# Substitutions in a minibinder against YbiA

The target is the swarming motility protein YbiA from *Caballeronia*.

Target sequence: MRRVGNFTLFFGAEDAFSNWHPCRFSYHDVDFVSVEQFMMFSKAKLFGDEDIAQAVLATHLPKEQKALGRKVKGFDLETWKAKRESIVYVGCREKFAQHPGLRTLLLATAPTELVEASPYDTIWGVGLGEHHPDITDKSKWRGQNLLGKALMKVRDTLSTRSLS

Starting minibinder: QELSEEELDEEADKEFEELRNSPAFKQYDEEEQNEFLEIYYEARKILFKNPELKAKVLDFLEKGKRKEAMEVLDEIIKKEKQ

This is the structural model for those sequences.
């Protein structure tokens, strides 16, 4: 990740803030190897596709999990749009809450705006790479930065939460 | 004519921007667009250098055959990595 002015930029599976970063966590007695696996499992469950839900758990590769997510039967875009931000928030919250080192790293990014500097992802990222000259000009962003927004919400949640 | 690596990057990125703003691409929903952009971005330099392959991919996309277009892109990327 890289700080530029009031922004913290991240992209790629090697970055701890990426949904593709390998990080084991549990939610409701199900174990996950990444937020991507959690998202695609949750997408399959949302639409009642149990075969895809199990196939997502059976692979550790984010590319395969994402490809399985494209095959979810009964998919409805408006339903997914209504749920995807809360789903990714929960996955990220559990990831960062269950790993004290990652929690510390996330809290240390305050007060910067977190930006998924993806050159192509216009939903979760900004559609611009981290070295793009317009990366710090929000009027030029090509994407919604929903992952960055989710991570900032998690950062706020965890900054007010006592470790017991 | 042969471009430098920097010139190739600039031209391929310019074409990528033209694609995501095109009417043929915007016929798809945002999830379909995002999935396609991911794989197209990876192949963008290869497609710029190979206008016949680019035309094949765009023809599938225009005809509503996004899955077929993505399969062509996957094959292109797979060959390049070998």
């Amino acid at each position: 990740m890289r700080r530029v002015g009031n922004f913290t930029l991240f992209f790629g599976a090697e970055d701890a803030f990426s949904n593709w970063h390998p990080c084991r966590f549990s939610y409701h007695d199900v174990d996950f190897v990444s937020v991507e696996q959690f998202m695609m499992f949750s997408k399959a469950k949302l639409f009642g596709d149990e075969d895809i839900a199990q196939a997502v758990l059976a692979t550790h590769l984010p590319k395969e999990q994402k490809a399985l997510g494209r095959k979810v039967k009964g998919f409805d875009l408006e339903t997914w749009k209504a749920k995807r931000e809360s789903i990714v928030y929960v996955g990220c919250r559990e990831k960062f809450a269950q790993h004290p080192g990652l929690r510390t790293l996330l809290l240390a990014t305050a007060p910067t705006e977190l930006v998924e500097a993806s050159p192509y992802d216009t939903i979760w990222g900004v559609g611009l790479g981290e070295h793009h000259p317009d990366i710090t000009d929000k009027s030029k962003w090509r994407g919604q930065n929903l992952l960055g927004k989710a991570l900032m919400k998690v950062r706020d949640t965890l900054s007010t939460r006592s470790l017991s | 004519q042969e471009l430098s690596e920097e010139e190739l990057d600039e031209e391929a990125d310019k074409e990528f921007e033209e694609l995501r703003n095109s009417p043929a691409f915007k016929q798809y929903d945002e999830e379909e667009q995002n999935e396609f952009l991911e794989i197209y971005y990876e192949a963008r330099k290869i497609l710029f250098k190979n206008p016949e392959l680019k035309a094949k991919v765009l023809d599938f996309l225009e005809k509503g055959k996004r899955k077929e277009a993505m399969e062509v892109l996957d094959e292109i990327i797979k060959k390049e990595k070998q």

All structures and outcomes described here are computational predictions, and none has been measured.

## Glu38→Val

Binder Glu38, in helix 3, lies against target Tyr120 and forms salt bridges with Lys66 and Arg70. Replacing it with valine is predicted to diminish binding. The binder docks differently, with Val38 meeting target Met1 and Ala108, which suggests that the carboxylate helps anchor the original placement.

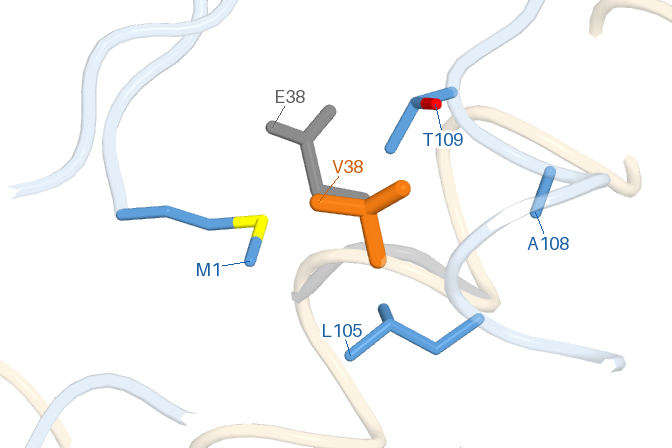
Glu38→Val, with the old binder overlaid on the new pose, shows the old side chain in gray, the new in orange, and target Met1, Leu105, Ala108 and Thr109 in blue. Each close-up shows one of several predicted models, with close polar atoms joined by dashes; the text goes by what most predictions agree on, which may be fewer bonds.

## Glu31→Ile

Binder Glu31, also in helix 3, hydrogen-bonds to target Trp80, pairs with Arg84 and contacts Leu77 and Ile123. The isoleucine variant is far inferior by the score to the starting design. It cannot be placed reliably, perhaps because a hydrocarbon side chain satisfies neither polar partner.

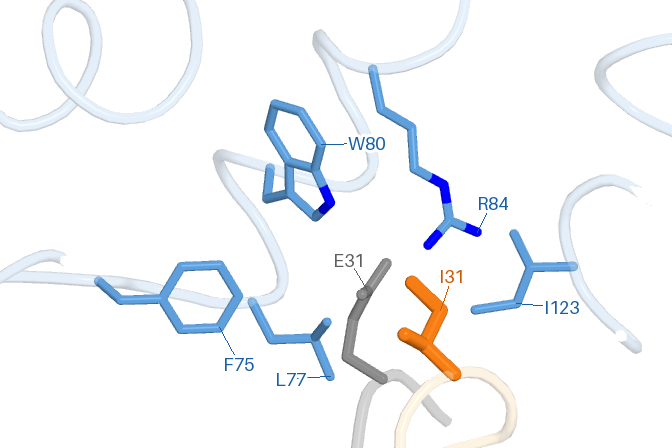
Glu31→Ile is overlaid on the earlier pose, beside target Leu77, Trp80, Arg84 and Ile123.

## Asp29→Glu

Asp29, in a binder loop, rests against target Leu77. Lengthening it to glutamate is predicted to diminish binding. Glu29 only grazes Leu77, and although binder Glu30 gains a hydrogen bond to target Thr122, it loses its salt bridge to Arg84. Binder Glu31 also loses packing against target Leu77 and Trp80, so the extra methylene may unsettle the start of helix 3.

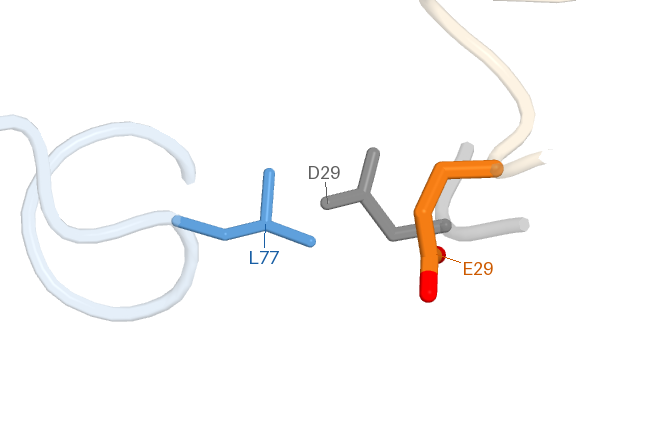
Asp29→Glu is shown with target Leu77.

## Glu30→Trp and Tyr41→Trp

In binder helix 3, Glu30 contacts target Lys81 and Ile123 and pairs with Arg84, while binder Tyr41 lies against target Pro119 and Tyr120. Tryptophan at both positions is predicted to diminish binding greatly. Trp30 retains only the Ile123 contact, Trp41 keeps both partners, and the pose shifts. The added bulk may be responsible, but the two effects cannot be separated.

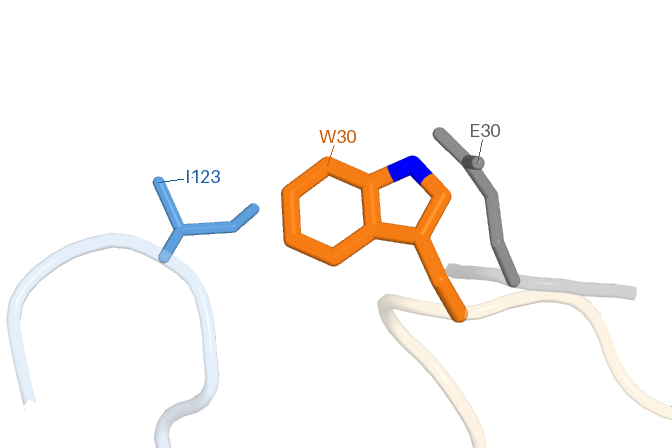
Glu30→Trp appears beside target Ile123, with the old binder overlaid on the new pose.

## Ala12→Leu

Ala12, in binder helix 1, has no consistent contact with the target. The leucine variant is superior by the score and becomes the current lead. Leu12 also lacks a steady partner, but binder Asp13 gains a salt bridge to target Arg142, and binder Glu17 gains packing against that arginine. Some contacts elsewhere lapse. The benefit is probably indirect, perhaps through the seating of helix 1.

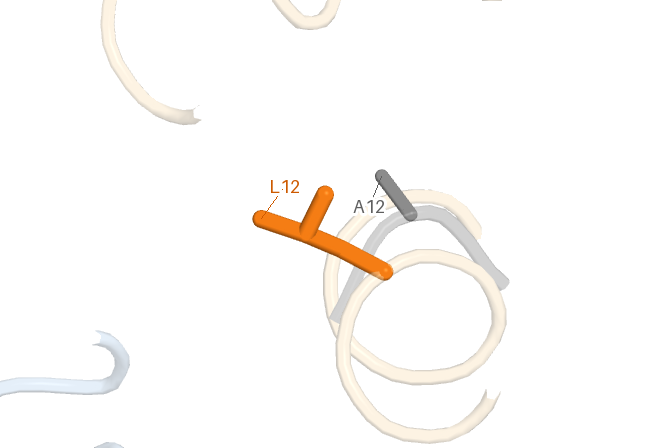
Ala12→Leu is shown with the old binder overlaid on the new pose and no target residue near enough to draw.

## Asp13→Asn and Glu17→Thr

Binder Asp13 and Glu17, in helix 1, both form salt bridges with target Arg142, and Asp13 hydrogen-bonds to target His132. With asparagine and threonine in their places, the variant is inferior by the score to the current lead. Asn13 merely rests against His132, and Thr17 scarcely reaches Arg142. Leaving that arginine without either acidic partner is the likely cost.

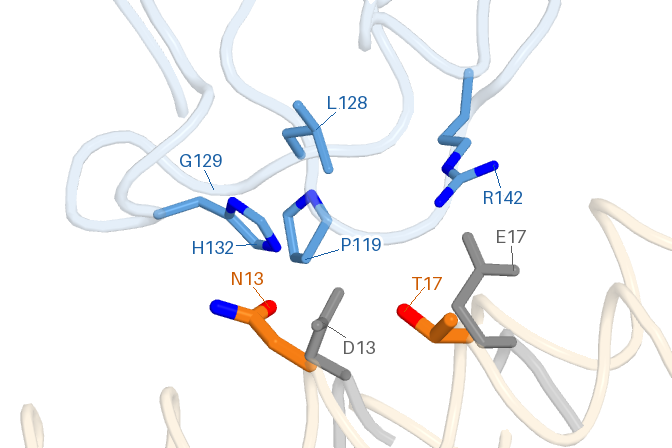
Asp13→Asn and Glu17→Thr are shown with target residues including His132 and Arg142.

## Tyr41→Met

Methionine replaces binder Tyr41, which sits against target Pro119 and Tyr120. The substitution is predicted to diminish binding. Met41 touches the same residues, so the contacts alone do not explain the result; a flexible chain may fit these two rings less well than an aromatic one does.

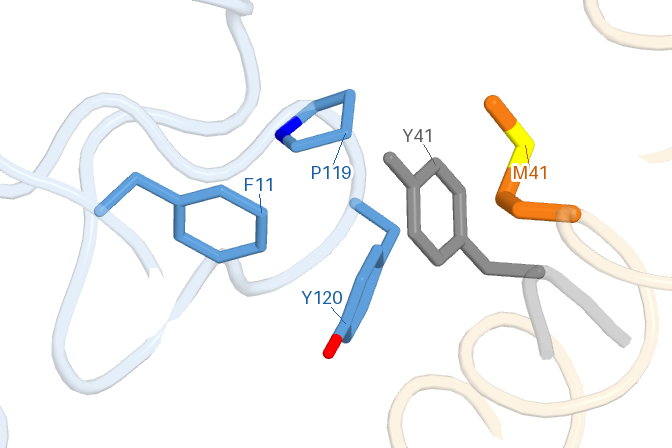
Tyr41→Met is shown with target Phe11, Pro119 and Tyr120.

## Glu38→Leu

In the current lead, Glu38 pairs with target Lys66 and contacts Tyr120. Leucine here is far inferior by the score. The binder adopts another pose, with Leu38 against target Ala108 and Thr109. As with valine, hydrophobic bulk appears unable to replace the charge.

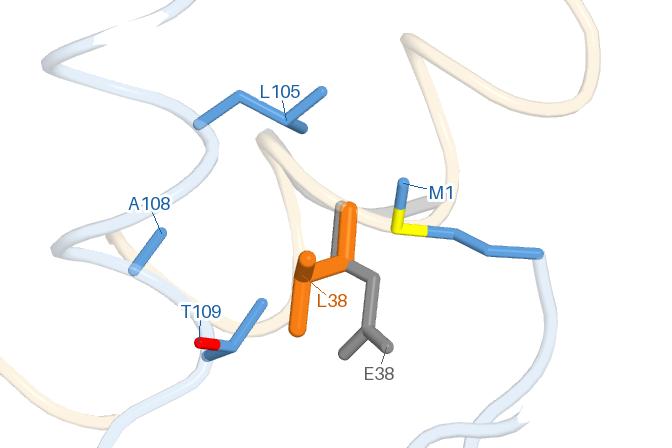
Glu38→Leu appears near target Ala108 and Thr109, with the old binder overlaid on the new pose.

## Glu31→Phe

Binder Glu31 still hydrogen-bonds to target Trp80 and pairs with Arg84. Phenylalanine is predicted to diminish binding sharply. Its ring only skims target Lys43, Arg70, Leu77 and Ile123. Together with the isoleucine result, this suggests that the position needs polar bonding despite its hydrophobic surroundings.

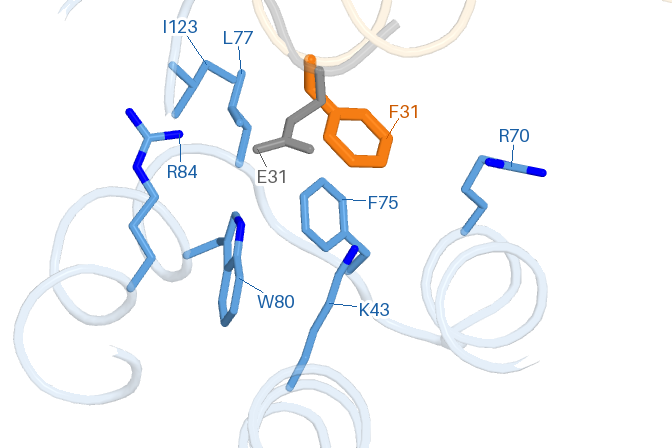
Glu31→Phe is shown among target residues including Leu77, Trp80, Arg84 and Ile123.

## Glu42→Asp

Glu42, in binder helix 3, forms a salt bridge with target Lys63. Shortening it to aspartate leaves predicted binding essentially unchanged, and the substitution is not kept. Asp42 preserves the bridge, so the flexible lysine apparently accommodates either length.

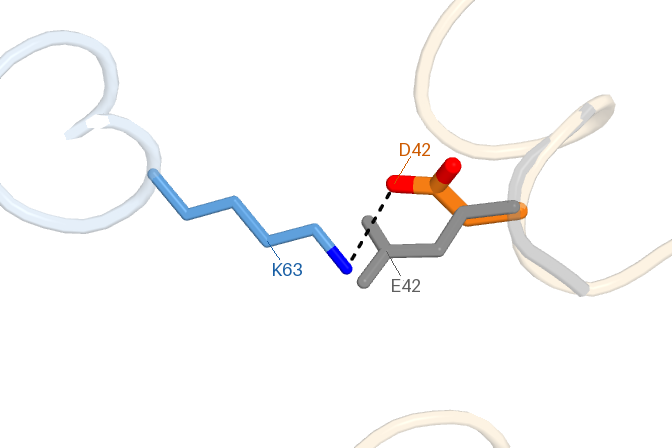
Glu42→Asp is shown with target Lys63.

## Tyr41→Gln

Glutamine replaces the binder's Tyr41 ring beside target Pro119 and Tyr120. By the score, this variant is far inferior. No dependable pose emerges. Glutamine is similar in length to methionine but polar, so its larger penalty suggests that this patch favors a nonpolar surface.

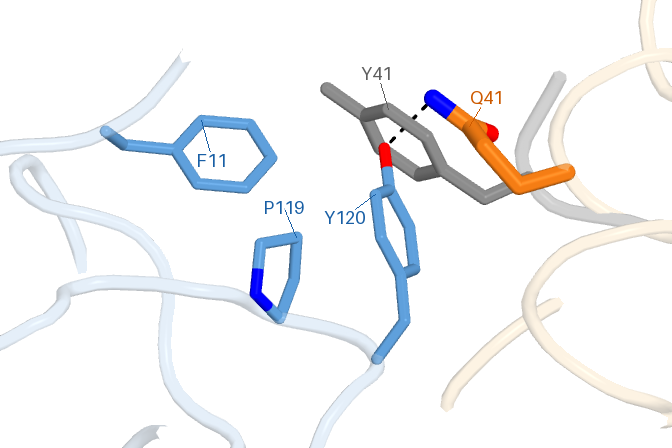
Tyr41→Gln is shown with target Phe11, Pro119 and Tyr120.

## Asp13→Ala

Binder Asp13 hydrogen-bonds to target His132 and pairs with Arg142. Trimming it to alanine is predicted to boost binding, and it joins Leu12 in the current lead. Ala13 makes a backbone hydrogen bond with Arg142. Binder Glu5 now reaches target His131, while binder Asp9 contacts target Gly129 and hydrogen-bonds to the His131 backbone. A small side chain may let helix 1 settle closer, outweighing contacts lost elsewhere. Unlike the Asn13 variant, this one also retains Glu17.

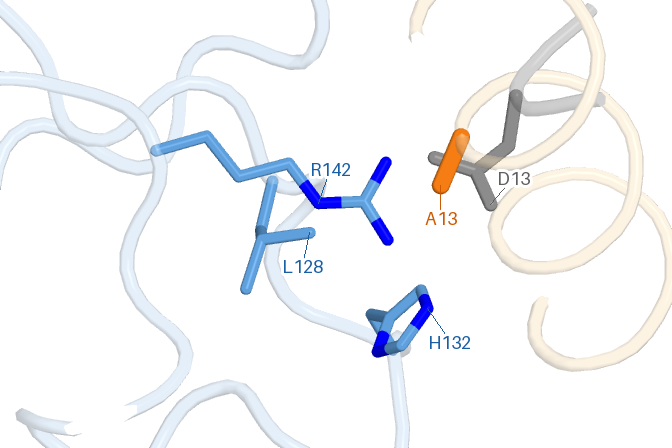
Asp13→Ala is shown with target Leu128, His132 and Arg142.

## Glu38→Leu alongside Ala13

With Ala13 in place, binder Glu38 still pairs with target Lys66 and touches Tyr120. Leucine is again predicted to diminish binding greatly. The binder relocates, bringing Leu38 against target Met1 and Leu105, so the new helix 1 contacts apparently cannot compensate for the missing salt bridge.

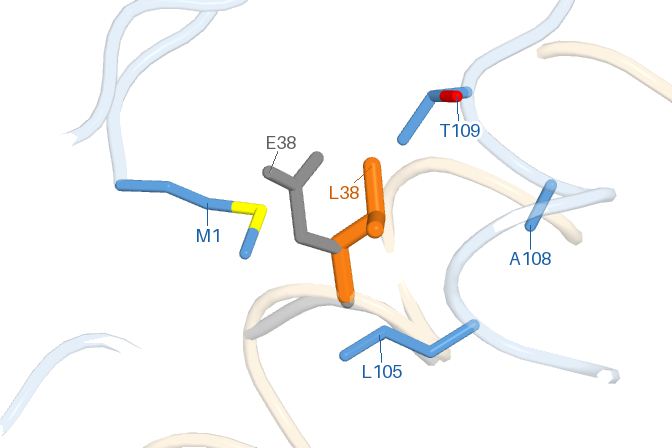
Glu38→Leu appears near target Met1 and Leu105, with the old binder overlaid on the new pose.

## Glu5→His and Glu35→Tyr

Binder Glu5, in helix 1, touches target His131, while binder Glu35, in helix 3, lies along target Arg70 and forms a salt bridge with it. The variant carrying histidine and tyrosine is superior by the score, and both enter the current lead. His5 keeps the His131 contact; Tyr35 gives up the bridge but lies against both Lys66 and Arg70 of the target. A ring covering these long side chains could explain the gain, although neither substitution is tested alone.

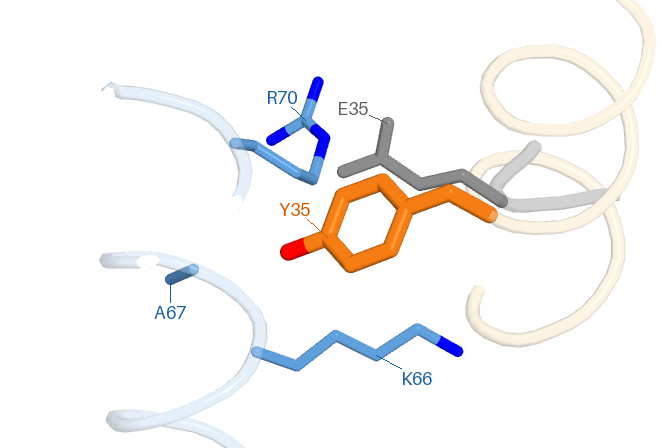
Glu35→Tyr is shown with target Lys66, Ala67 and Arg70.

## Glu32→Pro

Glu32, in binder helix 3, now forms a salt bridge with target Arg70. Proline here is inferior by the score. Pro32 hardly contacts Arg70, and binder Glu31 loses its hydrogen bond to target Trp80. Both the lost charge and proline's backbone constraint may contribute.

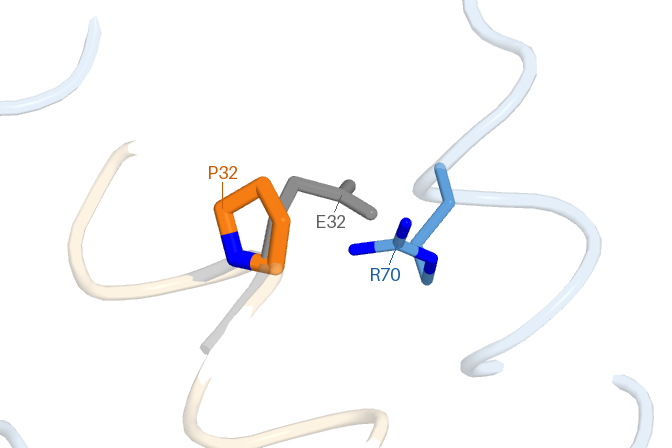
Glu32→Pro is shown with target Arg70.

## Arg20→Phe and Asp29→Pro

Binder Arg20, in helix 1, hydrogen-bonds to the backbone of target Tyr120, whereas the binder's loop residue Asp29 only brushes target Leu77. Introducing phenylalanine and proline, respectively, is predicted to diminish binding severely. The binder's placement becomes uncertain. Phenylalanine cannot supply arginine's hydrogen bond, but a stiffened loop could also matter.

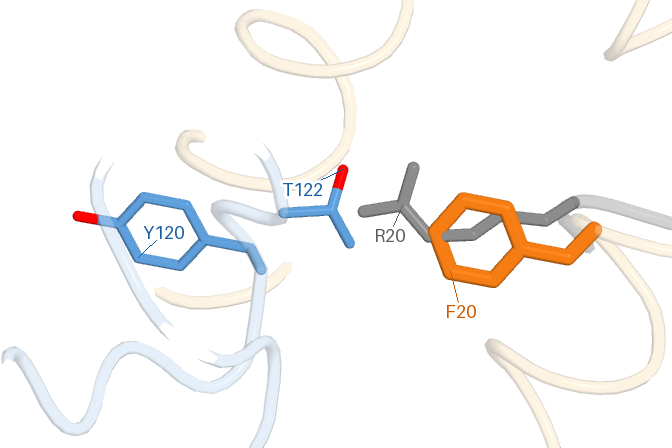
Arg20→Phe is overlaid on the earlier pose, beside target Tyr120 and Thr122.

## Lys14→Asp and Arg20→Phe

Binder Lys14, in helix 1, makes marginal contact with target Arg142. It becomes aspartate, while phenylalanine replaces binder Arg20, the partner of the target Tyr120 backbone. The variant is far inferior by the score and yields no reliable pose. Arg20→Phe, shared with the preceding variant, is the likeliest cause, though it is never isolated.

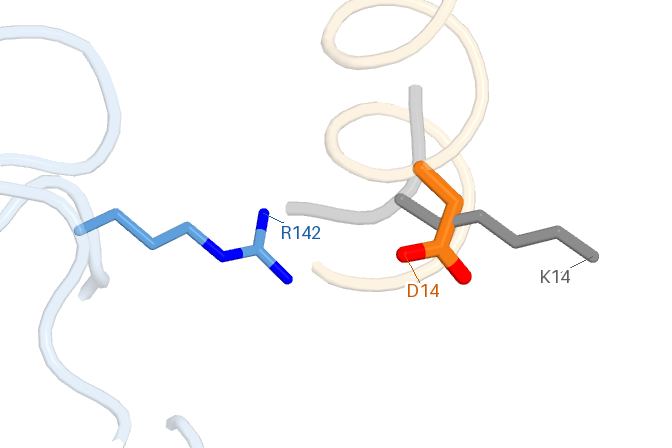
Lys14→Asp is overlaid on the earlier pose, beside target Arg142.

## The resulting design and what the predictions favor

The best design carries Glu5→His, Ala12→Leu, Asp13→Ala and Glu35→Tyr. It is far superior by the score to the starting design, and its interface is predicted with confidence.

Final sequence: QELSHEELDEELAKEFEELRNSPAFKQYDEEEQNYFLEIYYEARKILFKNPELKAKVLDFLEKGKRKEAMEVLDEIIKKEKQ

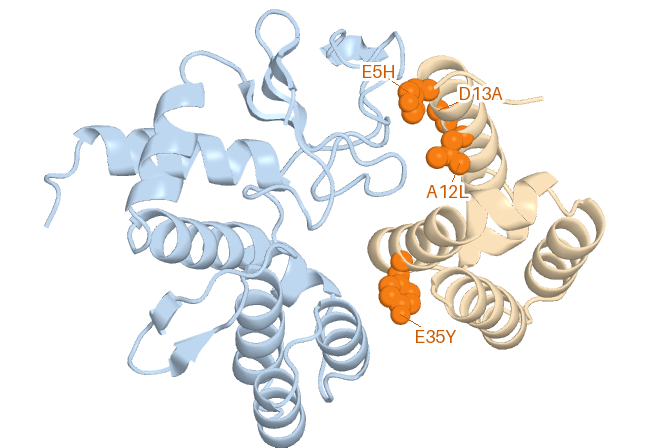
The final complex shows the target in pale blue, the binder in pale orange, and side chains that differ from the start as orange spheres.

In binder helix 3, the predictions most clearly favor glutamate at position 31, facing target Trp80, glutamate at 38, facing target Lys66, and tyrosine at 41, against target Phe11, Pro119 and Tyr120. An acid at 32 suits target Arg70, and position 42 accepts either acid. Tyr35 is favored in combination with His5.

In binder helix 1, they favor leucine at 12, which contacts target Pro119 in the final model, and a small alanine at 13. Paired substitutions suggest keeping Glu17 for target Arg142 and Arg20 for the target Tyr120 backbone. Binder Asp9, Phe16 and Asn34 also line the interface but remain untested.

The predictions disfavor hydrophobic replacements at binder positions 31 and 38, flexible nonaromatic side chains at 41, tryptophans at 30 and 41 together, a longer acid at 29, and proline at 32.